Designing a nanobody against a bacterial DUF4286 family protein

The target is a bacterial protein of the DUF4286 family, possibly a single domain of it. The site is a mostly helical surface with adjoining loops, and the binder is a nanobody.

Target sequence: MSLYYIISCDAVPGEEENLDEFLSQRAVPFWVSQPGVRAVQVLGTILSDDSKRLIIIEVADLEDLERIQAQREHRHLRRQLLAYAGHATSQIYYTVAFVSAP

Starting nanobody: QVQLVESGGGSAQPGGSLRLSCAVSGSIFSKLILGWFRQAPGKQRELVARITAEDGTANYADSVKGRFTISRDNGWNTVYLQSNSLKPEDSAVYYCNVLDWDKSRREWLQYWGQGTQVTVSS

Structure prediction before any mutation:
Amino acid sequence: MSLYYIISCDAVPGEEENLDEFLSQRAVPFWVSQPGVRAVQVLGTILSDDSKRLIIIEVADLEDLERIQAQREHRHLRRQLLAYAGHATSQIYYTVAFVSAP
Amino acid sequence: QVQLVESGGGSAQPGGSLRLSCAVSGSIFSKLILGWFRQAPGKQRELVARITAEDGTANYADSVKGRFTISRDNGWNTVYLQSNSLKPEDSAVYYCNVLDWDKSRREWLQYWGQGTQVTVSS
């Protein structure tokens, strides 16, 4: 019964490669190394002229997410994200329905 | 192709110690994210400890903090889990876990060991 912490952001113009490097080499290792995190995925758009990124973090429960967000390293990573993206939004989701296809 | 060889499991008395080892080949060891997971019968696999590639920062499950230490030896391409003050609740199959960055696919590839049993008498 996972929760999904999803961060949405757009790269500052000219910072797209730096944002992607930051997300893959700094943000993903931070999140995946935290107890309670089950998966981390970073998505971009296709067939559109934007630089939107979604960071999708599957966590076991809210207590785990709150503990992780209280860390100094998390605050540091958030400041660094804003240097490449300028702004970001986030929300916490639960699963309404699921089935995997064969 | 990454290959993992686990060792060091076995039986212990409560309060005892075991050192798990995982030798890693087939990639640049110093750039890997390394971890130990465990799974007891009827339970989900859980992260025990993980150590990052760059600064060597370690993270631990609350249930093992202060008792277990993860470390890496880049000279022998080996990750260790020093498990002290063992409790019956620590009994599980322990799995070595490796994340390796695939630059061409831009993703972290995951590899698992075969598992090694740790049994702490009740």

The site spans target residues Glu17 to Pro35, along with Gln71 and Glu73. Numbering is sequential along each chain and follows no antibody scheme. All structures and binding outcomes here are computed estimates, and none has been measured. Each candidate is made from, and compared with, the parent, meaning the best design so far. Mutations are always in the binder.

1. What does L32V+W108Y do to the starting design? Predicted affinity decreases, and the parent stays. The binder's Leu32, in CDR1, has no lasting target contact, while its Trp108, in CDR3, hydrogen-bonds to the target's Ser24 backbone and rests against Val28 and Pro29. Both replacements are smaller, but the candidate cannot be placed reliably, so their contacts are unknown.

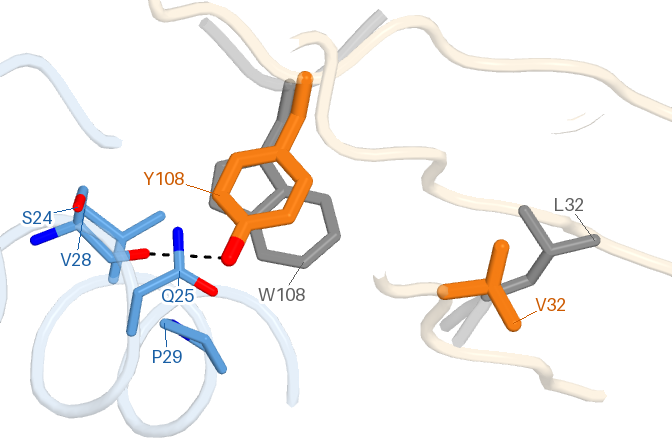
W108Y and L32V near target Ser24, Val28 and Pro29, with old side chains gray, new ones orange and target residues blue. Each close-up shows one of several predicted models, with close polar atoms joined by dashes; the text counts only contacts that most of the models share.

2. How does L32V+I33V+E54V+W108Y fare? Predicted affinity increases greatly, making this the parent. The binder's Val32 joins Val33 against the target's Pro29, Val54 in CDR2 reaches target Arg26, and Tyr108 keeps the Ser24 and Val28 contacts. Binder Ser30 and Asn59 gain hydrogen bonds to target Gln25 and Ser33, respectively, though Leu99 and Trp101 lose some packing. Comparison with candidate 1 shows that I33V, E54V or both make the difference, perhaps by letting the loops settle around the proline.

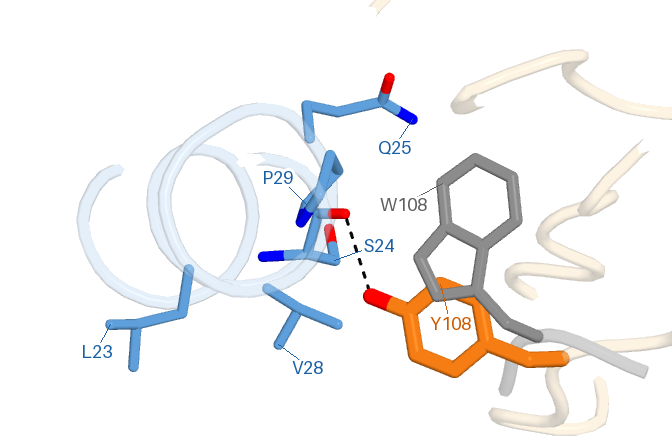
W108Y beside target Ser24, Val28 and Pro29.

3. What follows from I28D+V32L in CDR1? Predicted affinity decreases sharply, with no dependable binding arrangement. The binder's Ile28 makes no regular target contact, but its Val32 touches target Pro29. The longer leucine may fit poorly beside that ring in this parent, or the charged aspartate may disturb the loop.

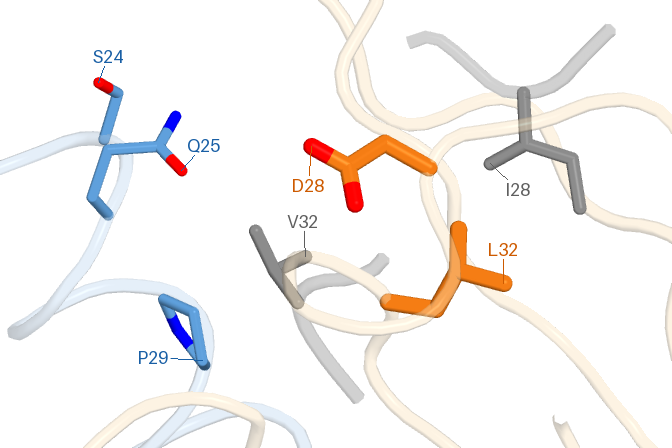
V32L and I28D with target Ser24, Gln25 and Pro29.

4. Does T52L+V54N in CDR2 change the outcome? Predicted affinity is essentially unchanged, so the parent is kept. Leu52 retains threonine's contact with target Pro29 and extends to Phe30, while Asn54 lies against target Arg26 as valine does. Elsewhere, binder Lys103 loses its salt bridge to target Glu17, which may offset the extra hydrophobic contact.

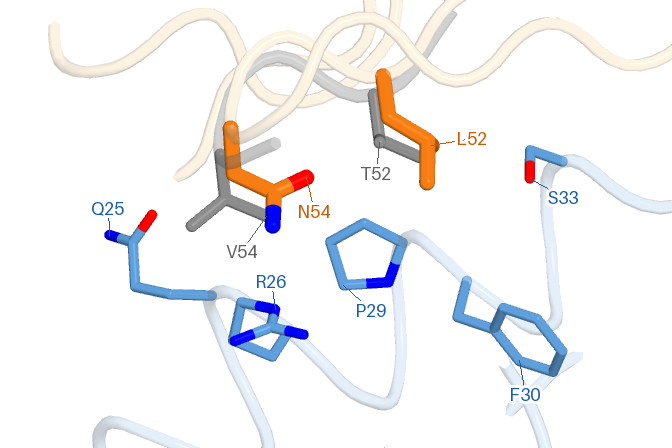
T52L and V54N near target Arg26, Pro29 and Phe30.

5. What is the effect of R50Y+T52V+V54Y+W101L? Predicted affinity decreases, and the binder shifts on the target. In the parent, Arg50 of CDR2 hydrogen-bonds to the backbone of target Val32, and Trp101 of CDR3 to target Ser24. Tyr50 instead lies against Pro29, and Leu101 only grazes the helix. Val52 moves from target Pro29 to Arg26, and Tyr54 adds Gln25. The new packing apparently fails to replace the lost hydrogen bonds, which include those of binder Ser30 and Asn59.

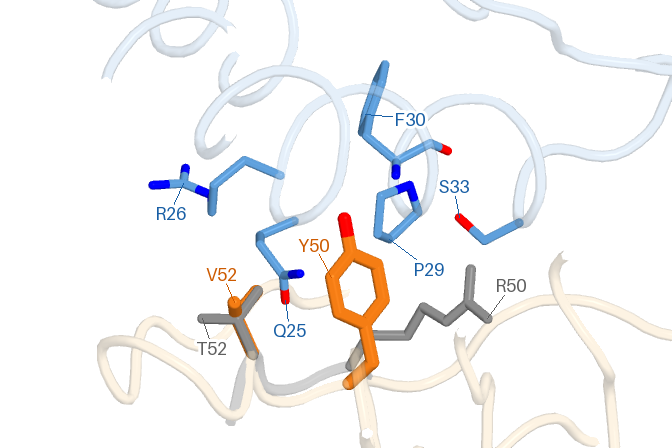
R50Y and T52V near target Arg26, Pro29 and Ser33, with the old binder laid onto the new pose.

6. Where does V32Q+T57M lead? It brings a large decrease in predicted affinity. Met57 in CDR2 meets target Glu73 more fully than threonine does, but the binder's Gln32 merely brushes Gln25 and Pro29. A polar amide is plausibly a poor partner for the proline ring. Although some CDR3 packing returns, binder Ser30 and Trp101 lose their hydrogen bonds, and Lys103 its bridge to target Glu17.

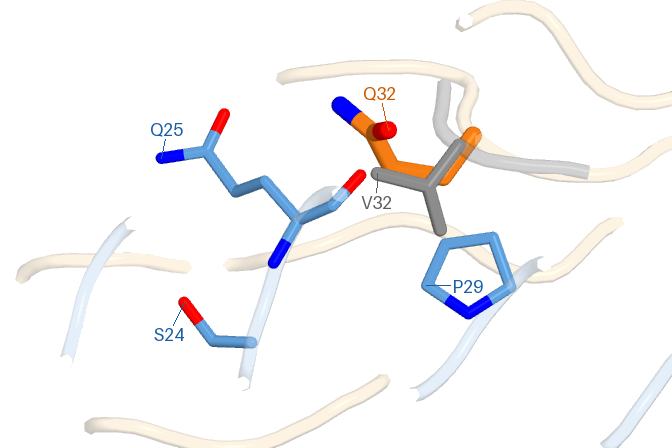
V32Q beside target Ser24, Gln25 and Pro29.

7. How does the parent respond to S30E+T52P+L99I+K103H? Predicted affinity decreases steeply, and the binding mode becomes uncertain. Leu99 hardly reaches the target, but Ser30 bonds to target Gln25, Thr52 touches Pro29, and Lys103 pairs with Glu17 and Glu21. Mostly neutral histidine is a poor substitute in those salt bridges, and proline may distort CDR2, though no single cause can be isolated.

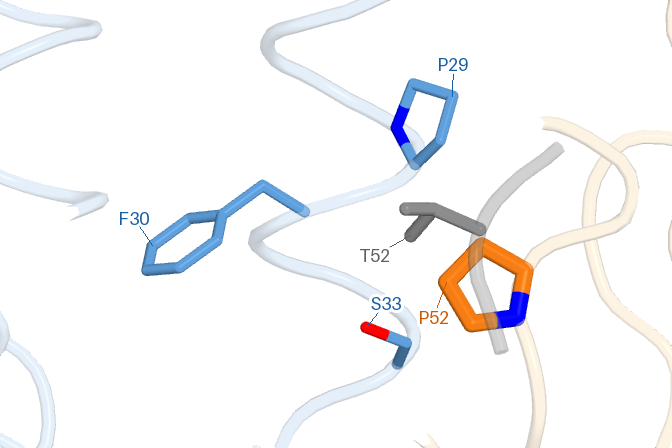
T52P near target Pro29, Phe30 and Ser33.

8. What happens with S30V+V32F? A large decrease in predicted affinity results, without a trustworthy model of the complex. Valine lacks the hydroxyl that binder Ser30 can offer target Gln25, and phenylalanine may be too bulky for the spot beside target Pro29.

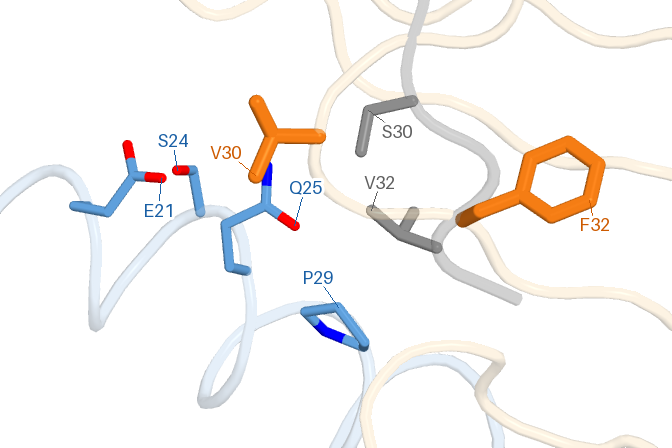
V32F and S30V near target Gln25 and Pro29, with the candidate laid onto the parent's pose.

9. What does S30Y+Y108W do? Predicted affinity decreases greatly, and no convincing placement emerges. Both mutations enlarge side chains that hydrogen-bond to the target helix, Ser30 at Gln25 and Tyr108 at Ser24. Tryptophan makes that Ser24 bond in the starting design, so any difficulty with it presumably depends on its surroundings.

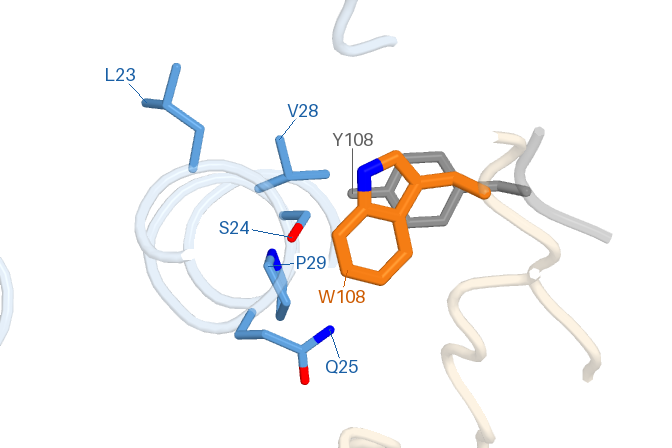
Y108W beside target Ser24, Val28 and Pro29.

10. How does K31I+G56N compare? Predicted affinity increases, and both mutations enter the parent. Neither position 31 in CDR1 nor position 56 in CDR2 touches the target consistently, before or after, so contacts do not explain the gain. An effect on loop shape is possible.

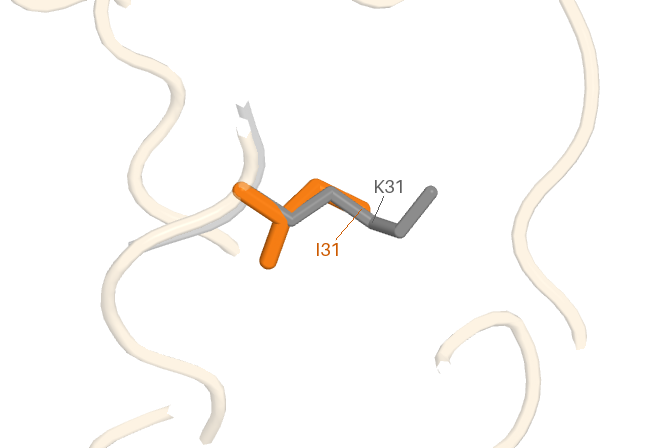
K31I, with no target residue close enough to be drawn.

11. What comes of S30D+T52N? Predicted affinity decreases, even though Asp30 keeps the hydrogen bond to target Gln25 and Asn52 stays against Pro29. Some packing is gained nearby, but binder Asn59 loses its bonds to target Ser33 and Gln34. That indirect loss may account for the result.

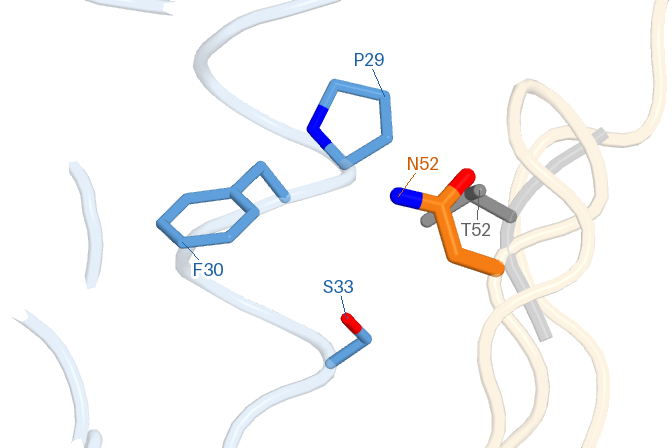
T52N near target Pro29, Phe30 and Ser33.

12. How does S30I+R50F perform? The result is a decrease in predicted affinity. Ile30 still touches target Gln25, and Phe50 still touches target Ser33, but the hydrogen bonds to Gln25 and the target's Val32 backbone disappear. Hydrocarbon side chains cannot make them, and contact alone seems insufficient.

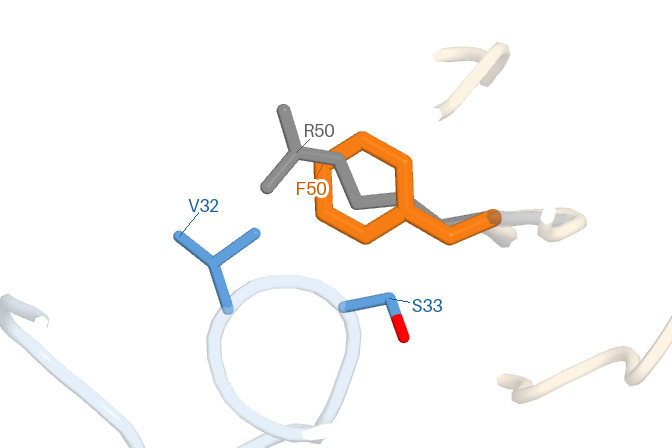
R50F beside target Val32 and Ser33.

13. What is the outcome of N59T+Y108R? Predicted affinity decreases substantially, and the complex cannot be modelled with confidence. The parent's Asn59, in CDR2, bonds to target Ser33 and Gln34 and touches Pro35. Threonine may be too short for that role, while arginine lacks the ring that Tyr108 sets against target Val28.

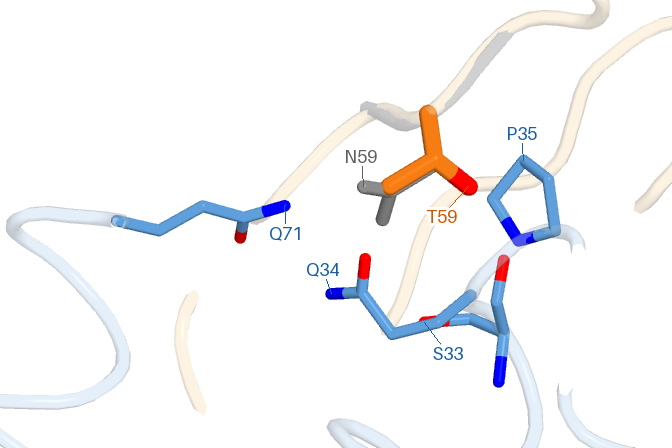
N59T near target Ser33, Gln34 and Pro35, with the candidate laid onto the parent's pose.

14. What does V33T+T52A bring? There is a large decrease in predicted affinity, with the binder's position left unresolved. Both original side chains lie against target Pro29. Making one more polar and shortening the other probably weakens the nonpolar cover over that ring.

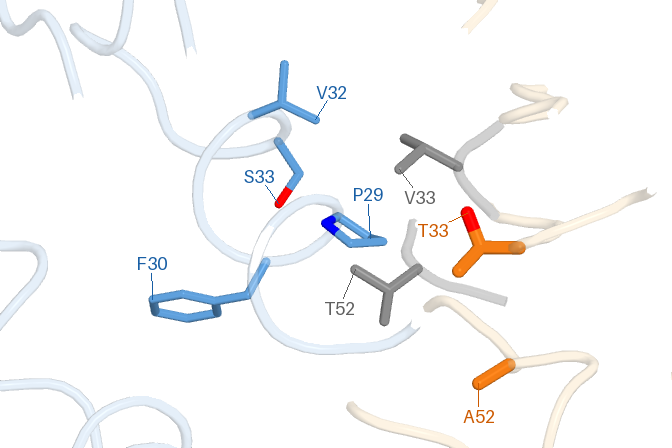
V33T and T52A near target Pro29, Phe30 and Ser33.

15. What happens to CDR2 with V54A+T57I? Predicted affinity increases greatly, and this candidate becomes the parent. Ala54 only skims target Gln25 and Arg26, while Ile57 keeps threonine's contact with Glu73. The binder's unchanged Asp55 now forms a salt bridge with Arg26, and its Val32 also reaches Gln25. The smaller alanine may leave room for the charges to meet, though neither mutation is tested alone.

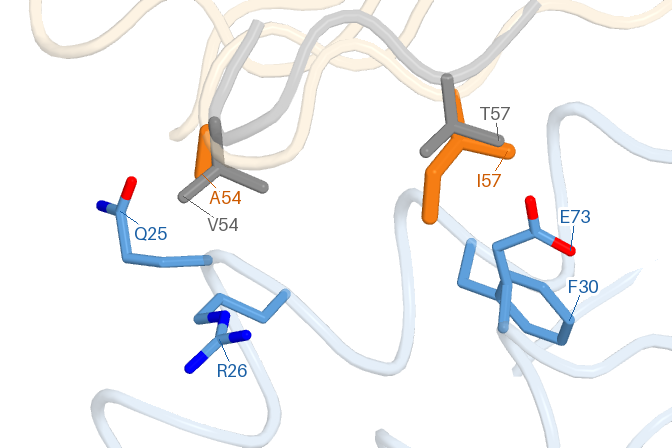
T57I and V54A near target Gln25, Arg26 and Glu73.

16. How does S30R+R50Q+D55S+N59Y fare? Predicted affinity decreases. Arg30 and Gln50 remain against target Gln25 and Ser33, respectively, but lose their predecessors' hydrogen bonds. Ser55 trades the Arg26 salt bridge for a hydrogen bond to target Glu73, and Tyr59 reaches target Phe30 while bonding to Gln34 instead of Ser33. The new contacts apparently do not repay the losses.

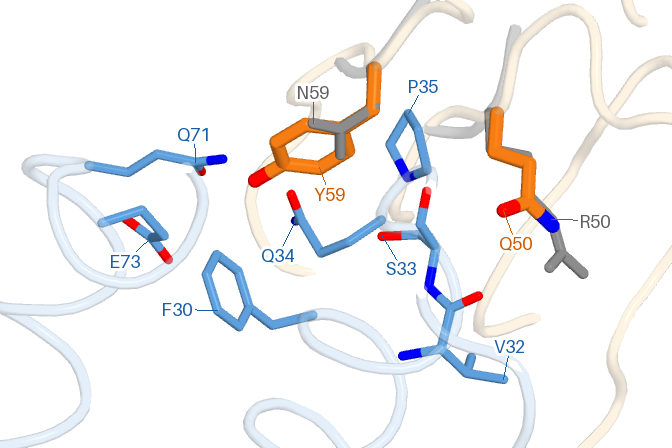
N59Y and R50Q near target Phe30, Val32, Ser33 and Gln34.

Candidate 15 is the best design overall, with a confidently modelled interface and far higher predicted affinity than the start. It carries K31I+L32V+I33V+E54A+G56N+T57I+W108Y.

Final nanobody: QVQLVESGGGSAQPGGSLRLSCAVSGSIFSIVVLGWFRQAPGKQRELVARITAADNIANYADSVKGRFTISRDNGWNTVYLQSNSLKPEDSAVYYCNVLDWDKSRREYLQYWGQGTQVTVSS

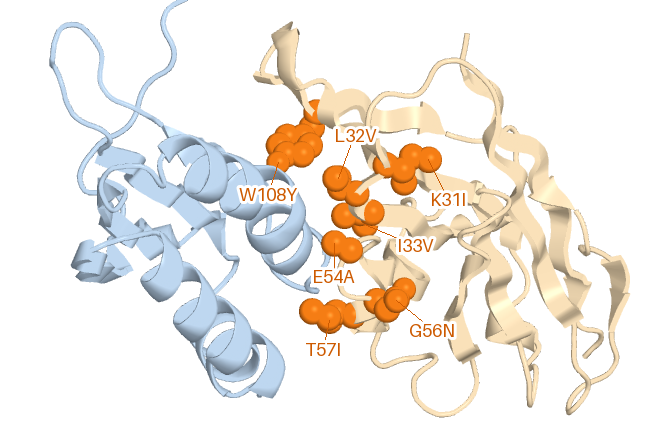
The whole final complex, with the target pale blue, the binder pale orange and side chains that differ from the start as orange spheres.

The predictions favor compact side chains around the target's Pro29: valines at binder positions 32 and 33, and threonine at 52, where leucine also appears tolerable. Binder Tyr108 covers target Val28, framework Leu47 meets Pro35, and Ile57 lies against Glu73.

Around this packing, they favor well-placed polar groups: binder Ser30 for target Gln25, Arg50 for the target's Val32 backbone, Asn59 for Ser33, and Trp101 and Tyr108 for Ser24. Binder Lys103 complements target Glu17 and Glu21, while Asp55, next to a small residue at 54, complements Arg26.

Since mutations always come in groups, individual preferences remain inferences. With that caution, the predictions argue against replacing binder Ser30, Arg50 or Asn59, putting larger or polar residues at binder position 32, and trading hydrogen bonds or salt bridges for extra packing.